Side-chain replacements in a minibinder against UDP-N-acetylmuramate–alanine ligase

The target was UDP-N-acetylmuramate–alanine ligase from Pseudomonadota.

Target sequence, possibly a single domain: IEEEIREYLALFHGDTQPGILRRLRETALDWMGQLTQFNPYLTGAVLNGTAGVHSDIHLQVFCDNPKEVAIHLLNAGIQYDVSETRHFAGRGAVETLSFIVRDGDGNAVGLHVALYDTNDLRGAVRADARGRQARANAASVRALLDVG

Starting binder sequence: MSQKAKAIKESLEWIREVAGSENLVKLLARALSYLEPFDNVKLIGKEAEKISETITEYTFVPIADRFLFIIEIVANDDDPNDMAWKLSAPILNN

A model of the two together, with the target as the first chain:
């Protein structure tokens, strides 16, 4: 019964989860393109397909000078916050940039960029091999969009 | 001493004096490191406010070249490892 109500509300409001997911993935890919010099990866609900209308986009970058990402945003006139979030390996904290972007339909979407150094990438590969949270580069995200 | 070095020193000395915590000095230094690329840094505000019986918020407002930043630190007075920080770069109106 909840599923029937959810489908009714989606028809009334004009959006479906597959359409929302696609729009979020397109938005993520666009931003990964803007951040290509920082080795961006998509993770979380937008990657695994569980994202909905209120989901934020979560990116990870792996670079030697992660504070340059903040300068990039500042030069683009983007208001942002920096805070600490949990490291993907569960150890210590990582600095994360958070800001608002617009999707292809003009909707406001939260975007979060976790700032890792290049040494963290090796640990990320090891975590994926254990069946933990996956992450995807831009080519993989583009491939997801092409099949759907 | 440059204006930037004075602003950094003033901020670190102030939080050390008010809070008595080397952990907070180190945490503020991490937040201030985001100002390293700028030539001219000036501190235009600093404040400590008790939010609750055990929680204090410290606020710093530097201007770096033409950019305004806001640094907020929230600390548990009874646990030196229970603290968080945020740096914001708000967009200045026209």
């Amino acid at each position: 019964i909840e599923e029937e109500i959810r489908e009714y509300l989606a028809l009334f409001h004009g959006d479906t989860q597959p359409g929302i997911l696609r729009r979020l993935r397109e938005t993520a890919l666009d931003w990964m393109g803007q951040l290509t010099q920082f080795n961006p990866y998509l993770t979380g609900a937008v990657l695994n397909g569980t994202a909905g209308v209120h989901s934020d986009i979560h990116l990870q970058v792996f670079c030697d000078n992660p504070k340059e990402v903040a300068i990039h945003l500042l030069n683009a006139g983007i208001q942002y916050d920096v805070s600490e979030t949990r490291h993907f390996a569960g150890r210590g904290a990582v600095e994360t940039l958070s800001f608002i972007v617009r999707d292809g339909d003009g909707n406001a979407v939260g975007l979060h960029v976790a700032l890792y150094d290049t040494n963290d990438l090796r640990g990320a590969v090891r975590a994926d091999a254990r069946g933990r949270q996956a992450r995807a580069n831009a080519a993989s995200v583009r491939a997801l969009l092409d099949v759907g | 001493m440059s204006q930037k070095a004075k602003a950094i020193k003033e901020s670190l000395e102030w939080i050390r004096e008010v809070a008595g915590s080397e952990n907070l000095v180190k945490l503020l230094a991490r937040a201030l490191s985001y100002l390293e690329p700028f030539d001219n840094v000036k501190l235009i505000g600093k404040e400590a406010e008790k939010i609750s019986e055990t929680i204090t918020e410290y606020t710093f407002v530097p201007i770096a070249d033409r950019f305004l930043f806001i640094i907020e630190i929230v600390a548990n007075d009874d646990d030196p490892n229970d603290m968080a920080w945020k740096l914001s770069a708000p967009i200045l109106n026209n």

All structures and outcomes described here were computed predictions, not measurements.

The first trial changed binder tyrosine 34 to aspartate in the second helix and was inferior to the starting design by the score. Tyr34 had rested against target Lys67, Ala70, Val82 and Glu95 and formed a hydrogen bond with Glu95. The variant could not be placed reliably, perhaps because aspartate removed the ring and brought a negative charge near that glutamate. The starting sequence remained the working design.

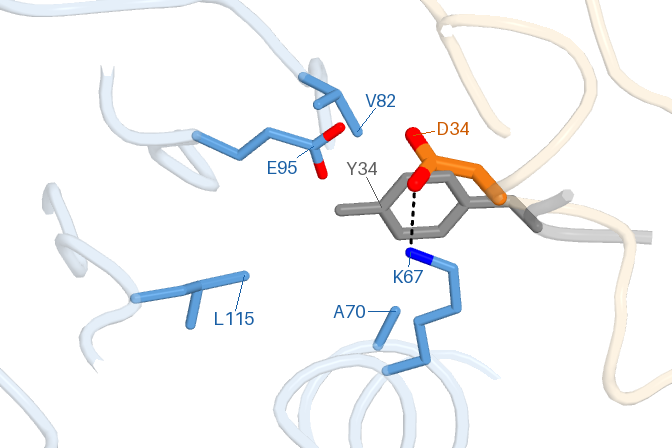
Binder tyrosine 34 (old side chain, gray) to aspartate (new, orange), with target Lys67, Ala70, Val82 and Glu95 (blue). These views use one predicted model apiece and draw its polar contacts as dashes; the description keeps to bonds found in a majority of the models.

The second trial combined phenylalanine 67 to leucine, in the binder's third strand, with alanine 89 to valine, in its fourth, and predicted affinity decreased. Phe67 had contacted target Leu74, while Ala89 had lain against target Tyr80 and paired with its backbone. No dependable binding mode emerged. Either leucine's shorter reach or valine's extra bulk could have been responsible.

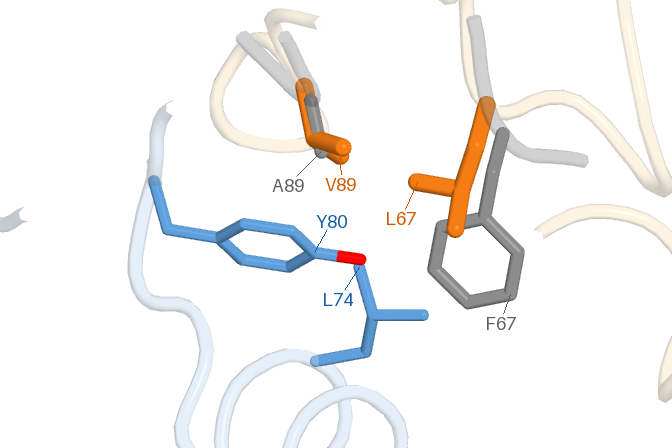
Binder phenylalanine 67 to leucine and alanine 89 to valine, with target Leu74 and Tyr80.

Changing binder arginine 30 to alanine, in the second helix, together with alanine 89 to aspartate was predicted to be deleterious. Arg30 had formed salt bridges with target Glu84 and Glu95, and the variant's position was uncertain. Both replacements made the binder more negative, which plausibly suited this acidic surface poorly.

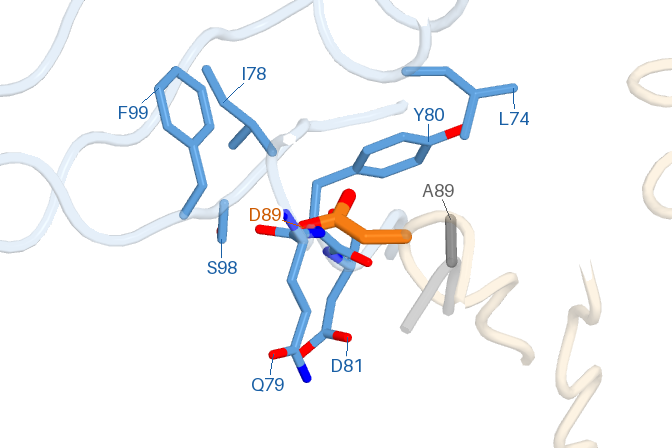
Binder alanine 89 to aspartate, overlaid on the earlier pose, with target Leu74, Tyr80 and Asp81.

In the fourth trial, binder tyrosine 34 to lysine lowered predicted affinity. Lysine could in principle have paired with target Glu95, the tyrosine's hydrogen-bond partner, yet no convincing complex resulted. A complementary charge apparently could not substitute for a ring lying against target Ala70 and Val82.

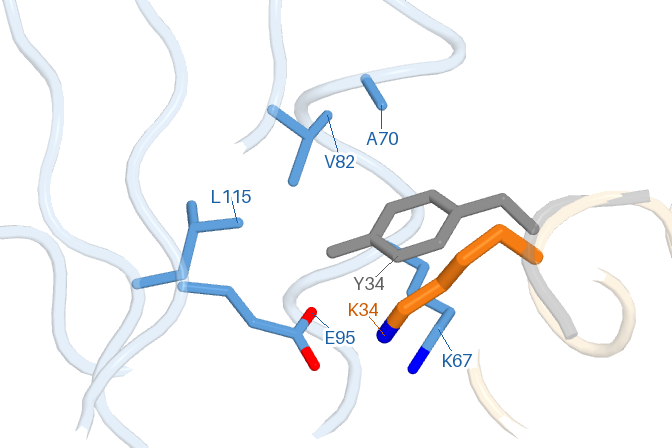
Binder tyrosine 34 to lysine, overlaid on the earlier pose, with target Lys67, Ala70, Val82 and Glu95.

Tryptophan 85 to phenylalanine, in the binder's fourth strand, was superior by the score. Both rings lay against target Val82, Glu84 and Glu95. Trp85 had hydrogen-bonded to Glu84, and Phe85 made a backbone hydrogen bond to the same residue, while binder Lys86 gained a salt bridge with target Asp81. The smaller ring may have let the strand settle more comfortably. Phe85 entered the working design.

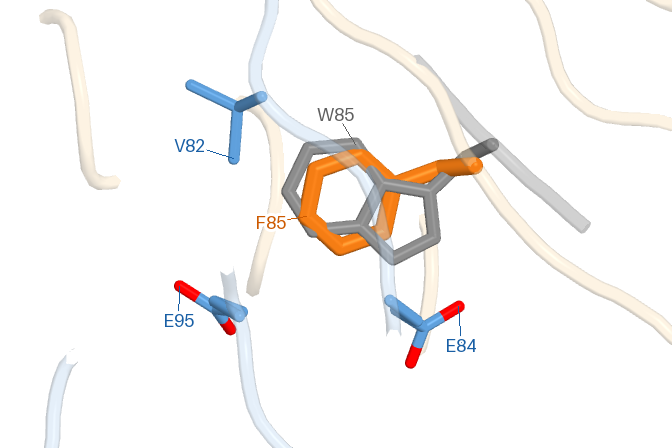
Binder tryptophan 85 to phenylalanine, with target Val82, Glu84 and Glu95.

The sixth trial changed binder leucine 27 to tyrosine and arginine 30 to glycine in the second helix, along with lysine 86 to histidine in the fourth strand. Predicted affinity decreased sharply, and the binder's placement became unreliable. Leu27 had only grazed target Glu84, but Arg30 had formed salt bridges with target Glu84 and Glu95, and Lys86 with target Asp81. Loss of these charges, or glycine's tendency to loosen helices, may have contributed.

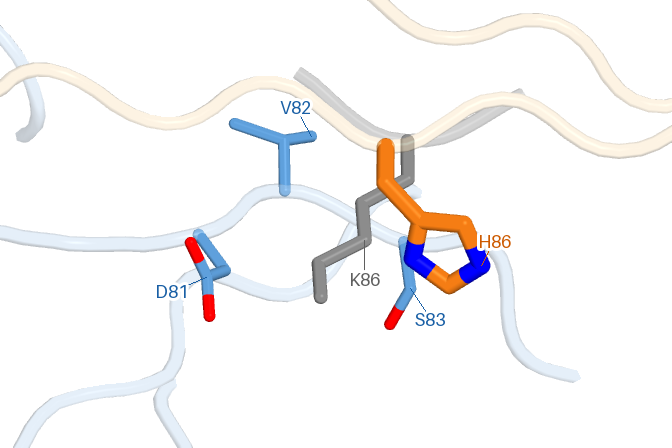
Binder lysine 86 to histidine, with target Asp81, Val82 and Ser83.

A binder carrying phenylalanine 67 to tyrosine, phenylalanine 85 to arginine and alanine 89 to isoleucine was far inferior by the score. The original strand residues had made nonpolar contacts with target Leu74, Val82 and Tyr80, respectively, and the variant found no well-defined position. Any attraction between arginine and target Glu84 or Glu95 was presumably outweighed by disturbed packing.

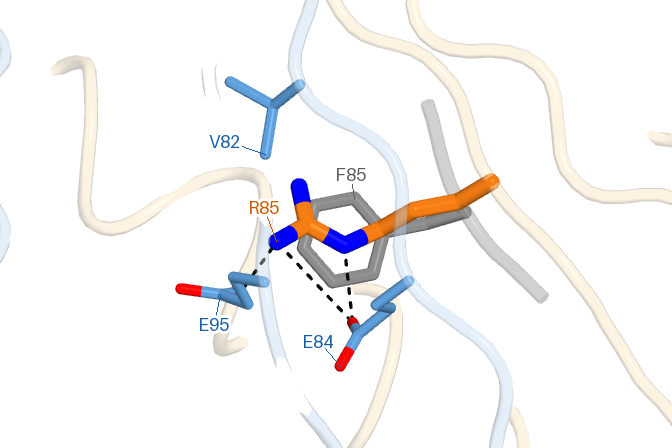
Binder phenylalanine 85 to arginine, with target Val82, Glu84 and Glu95.

The eighth trial changed asparagine 81 to aspartate and methionine 83 to tyrosine, in the loop before the binder's fourth strand, and was predicted to be strongly deleterious. Asn81 had made no consistent target contact, and Met83 had merely brushed target Glu84. These sparse contacts did not explain why the complex could no longer be modelled with confidence.

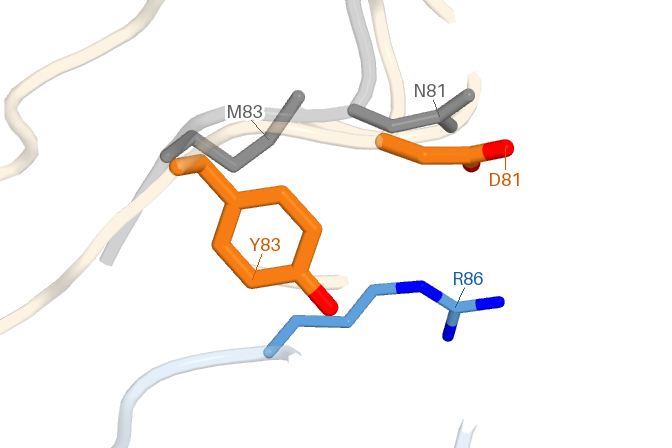
Binder asparagine 81 to aspartate and methionine 83 to tyrosine, with target Arg86.

The ninth trial paired binder leucine 27 to valine, in the second helix, with proline 90 to tyrosine, in the fourth strand, and predicted affinity increased greatly. Tyr90 lay against target Gln79, which proline had scarcely reached, while Val27 had no persistent target contact. Binder Arg30 and Ile91 gained backbone hydrogen bonds to target Lys67 and Gln79, respectively, and binder Leu87 gained contact with target Tyr80. Binder Phe38 lost its packing against target Leu74, and binder Lys86 its salt bridge. Proline lacks an amide hydrogen and constrains the backbone, so its removal may have regularized the strand, although neither replacement was tested alone. Both joined the working design.

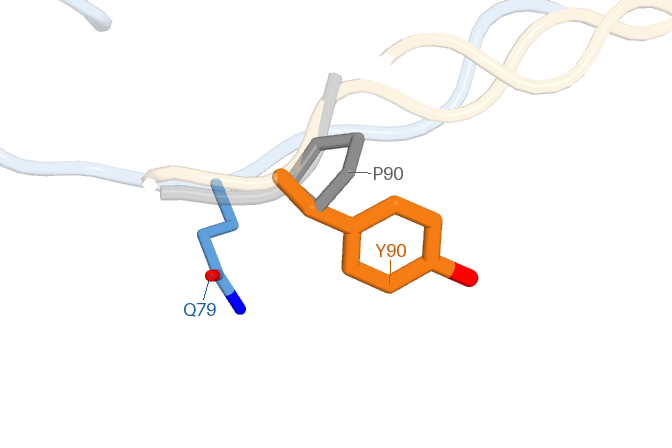
Binder proline 90 to tyrosine, with target Gln79.

Together, binder tyrosine 34 to tryptophan, proline 37 to tyrosine and phenylalanine 67 to leucine were markedly inferior by the score. Pro37, in the loop after the second helix, had rested on target Ile71, and Tyr34 and Phe67 had met the same target helix at Ala70 and Leu74. No reliable arrangement was found, possibly because the larger rings crowded this helix or leucine fell short of it.

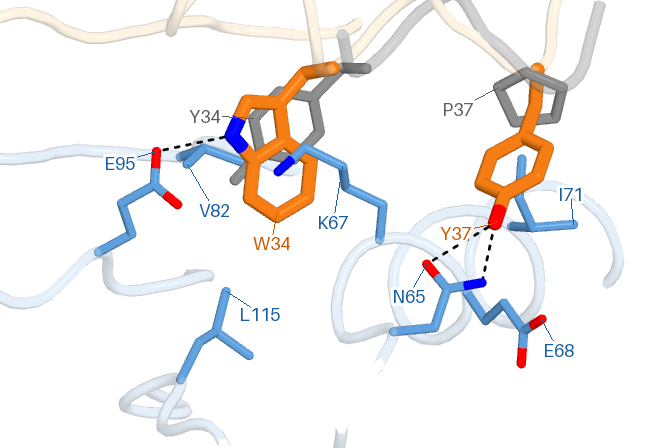
Binder tyrosine 34 to tryptophan and proline 37 to tyrosine, with target Lys67, Ile71, Val82 and Glu95.

In the eleventh trial, phenylalanine 69 to isoleucine and leucine 87 to methionine, in the binder's third and fourth strands, greatly decreased predicted affinity. Phe69 had lightly touched target Leu74 and Tyr80, whereas Leu87 had nestled against target Tyr80 and Val82 and paired with the Val82 backbone. The variant's binding mode was unresolved. Since both replacements were hydrophobic, shape probably mattered as well as nonpolar character.

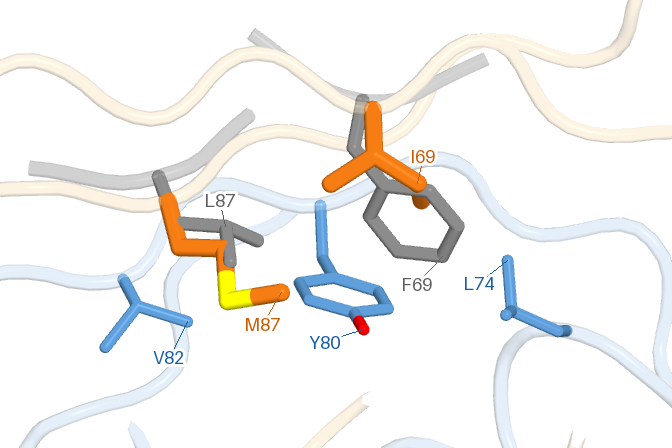
Binder phenylalanine 69 to isoleucine and leucine 87 to methionine, overlaid on the earlier pose, with target Leu74, Tyr80 and Val82.

Lysine 86 to valine with serine 88 to arginine, both in the binder's fourth strand, was predicted to be deleterious. Val86 grazed target Val82, as lysine had, and also Ser83. Arg88 exchanged serine's hydrogen bond to target Asp81 for packing and a salt bridge with that residue. The contacts alone did not explain the decline, although immobilizing and desolvating a long charged side chain can offset an ion pair.

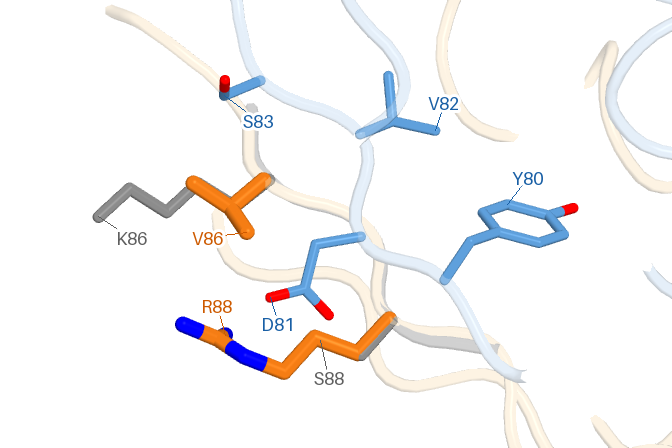
Binder lysine 86 to valine and serine 88 to arginine, with target Asp81, Val82 and Ser83.

The thirteenth trial combined binder phenylalanine 67 to leucine, phenylalanine 85 to isoleucine and alanine 89 to phenylalanine, and was far inferior by the score. The binder adopted a different pose. Leu67 and Phe89 made no stable target contacts, and residue 85 left target Val82, Glu84 and Glu95 for a marginal approach to Val125 and Ala129. Redistributing bulk across these strands seemed incompatible with the original fit.

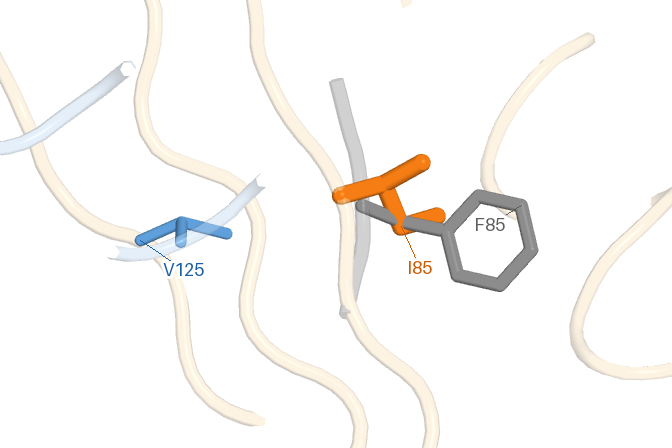
Binder phenylalanine 85 to isoleucine, with the earlier binder overlaid on the new pose beside target Val125.

Binder alanine 89 to lysine, made alone, caused a large decrease in predicted affinity. Alanine had sat against target Tyr80 where the two backbones paired, and the variant could not be positioned with confidence. Lysine can form the same backbone hydrogen bonds, so its length or charge was the likelier difficulty.

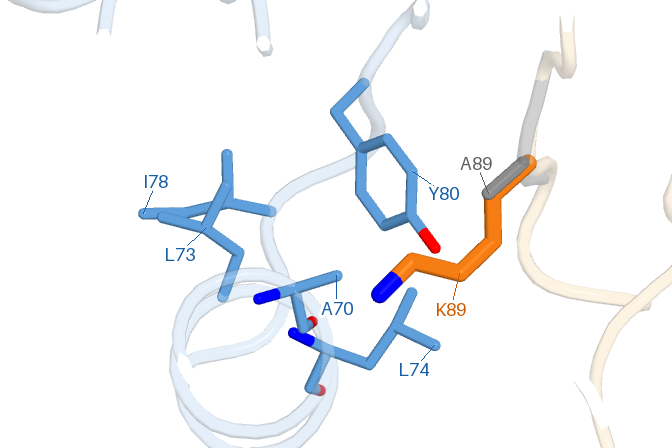
Binder alanine 89 to lysine, overlaid on the earlier pose, with target Leu74, Ile78 and Tyr80.

The fifteenth trial changed binder isoleucine 8 to phenylalanine in the first helix, with arginine 66 to glutamate and asparagine 81 to aspartate in loops, and was predicted to be beneficial. Arg66 had skimmed target Leu74, but none of the new residues consistently touched the target. Binder Ala84 gained contact with target Glu84, yet the contacts offered no direct explanation. All three replacements entered the working design. The tolerance of binder Asp81 here suggested that Tyr83 had been the liability in the eighth trial, although the surrounding sequences differed.

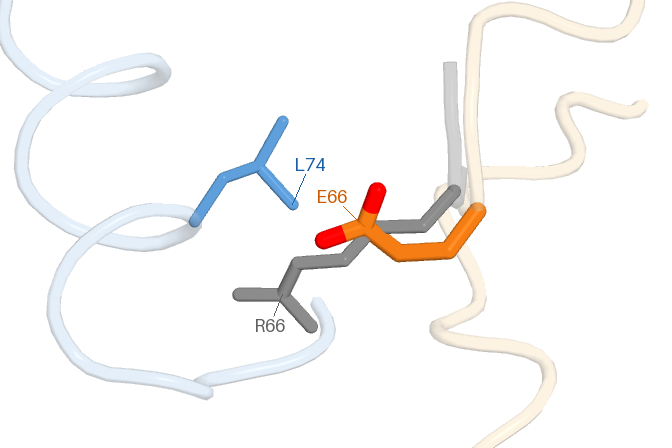
Binder arginine 66 to glutamate, with target Leu74.

With binder tyrosine 34 to glutamine, predicted affinity fell steeply. In the working design, Tyr34 contacted target Leu115 as well as Lys67, Ala70, Val82 and Glu95, and the variant had no trustworthy placement. Glutamine could potentially donate a hydrogen bond to Glu95 but, like aspartate and lysine, lacked the broad ring that this patch appeared to favor.

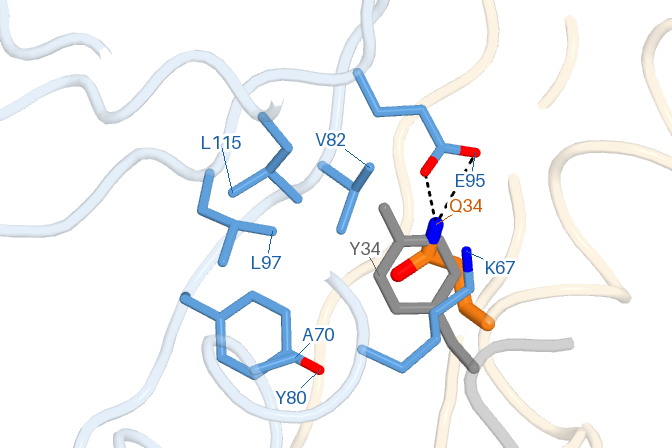
Binder tyrosine 34 to glutamine, with target Lys67, Ala70, Val82, Glu95 and Leu115.

Valine 61 to threonine and isoleucine 91 to proline, in the binder's second and fourth strands, were together predicted to be highly deleterious. Neither residue at position 61 engaged the target consistently. Pro91 kept isoleucine's contacts with target Gly77 and Gln79 and added Ile78, but the backbone hydrogen bond to Gln79 disappeared. Proline's missing amide hydrogen was a plausible cause, though an effect of threonine on the fold could not be excluded.

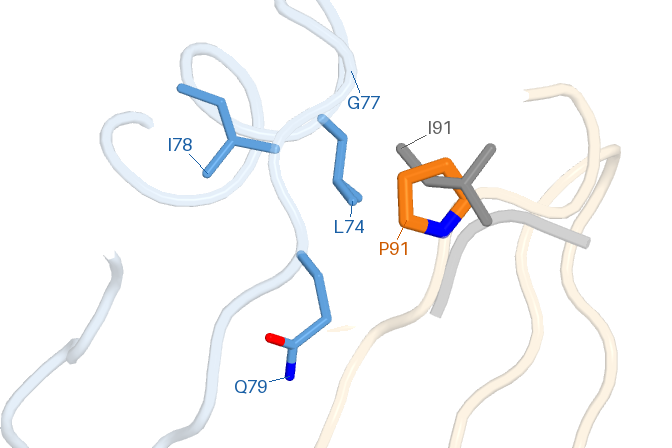
Binder isoleucine 91 to proline, with target Gly77, Ile78 and Gln79.

The eighteenth trial changed binder leucine 87 to phenylalanine and serine 88 to glutamine in the fourth strand, and was inferior by the score. Phe87 preserved the contacts with target Tyr80 and Val82, including the backbone pairing, and binder Phe69 gained packing against target Leu74. Gln88, however, only brushed target Tyr80 and Asp81, without serine's hydrogen bond to Asp81. That loss may have outweighed the added packing, or the larger ring may have fitted less well.

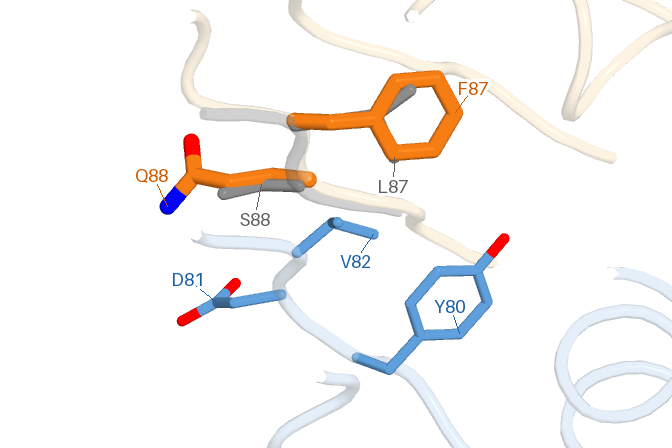
Binder leucine 87 to phenylalanine and serine 88 to glutamine, with target Tyr80, Asp81 and Val82.

The best design overall was the working design from the fifteenth trial, which was far superior to the start by the score and had a confidently predicted interface. It carried isoleucine 8 to phenylalanine, leucine 27 to valine, arginine 66 to glutamate, asparagine 81 to aspartate, tryptophan 85 to phenylalanine and proline 90 to tyrosine.

Final binder sequence: MSQKAKAFKESLEWIREVAGSENLVKVLARALSYLEPFDNVKLIGKEAEKISETITEYTFVPIADEFLFIIEIVANDDDPDDMAFKLSAYILNN

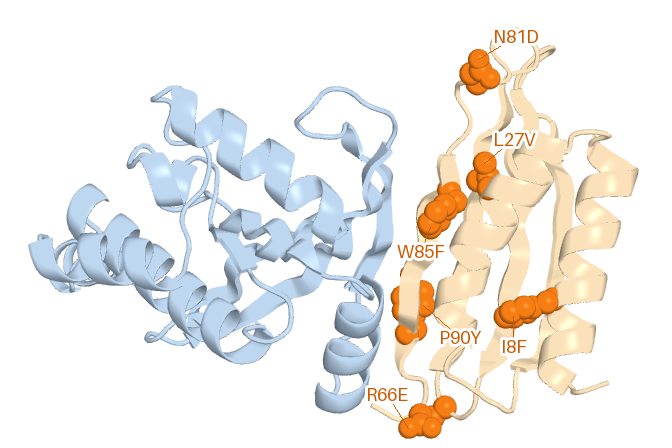
The final complex, with the target in pale blue, the binder in pale orange and side chains differing from the start as orange spheres.

The predictions favored a binder whose fourth strand ran alongside target Gln79 to Glu84, held by backbone hydrogen bonds from binder positions 85, 87, 89 and 91. Phenylalanine was preferred to tryptophan at 85. Position 89 appeared to need a small side chain, since every variant with a larger one was inferior, although only lysine was tested alone. Combined replacements gave more tentative support to leucine at 87, serine at 88 for its hydrogen bond to target Asp81, tyrosine at 90 and isoleucine at 91.

Beside this strand, the predictions favored binder Tyr34, whose ring spanned the target's helix and sheet and whose hydroxyl could pair with target Glu95. The best model also kept binder Arg30 opposite target Glu84 and Glu95, had binder Ser33 hydrogen-bonded to target Lys67, and placed the nonpolar binder residues Pro37 and Phe67 against target Ile71 and Leu74. The changes to avoid, by these predictions, were nonaromatic polar residues at 34 and bulk or charge at 89 and, less certainly, proline within the pairing strand, loss of the positive charge at 30 and loss of phenylalanine at 67 or 85.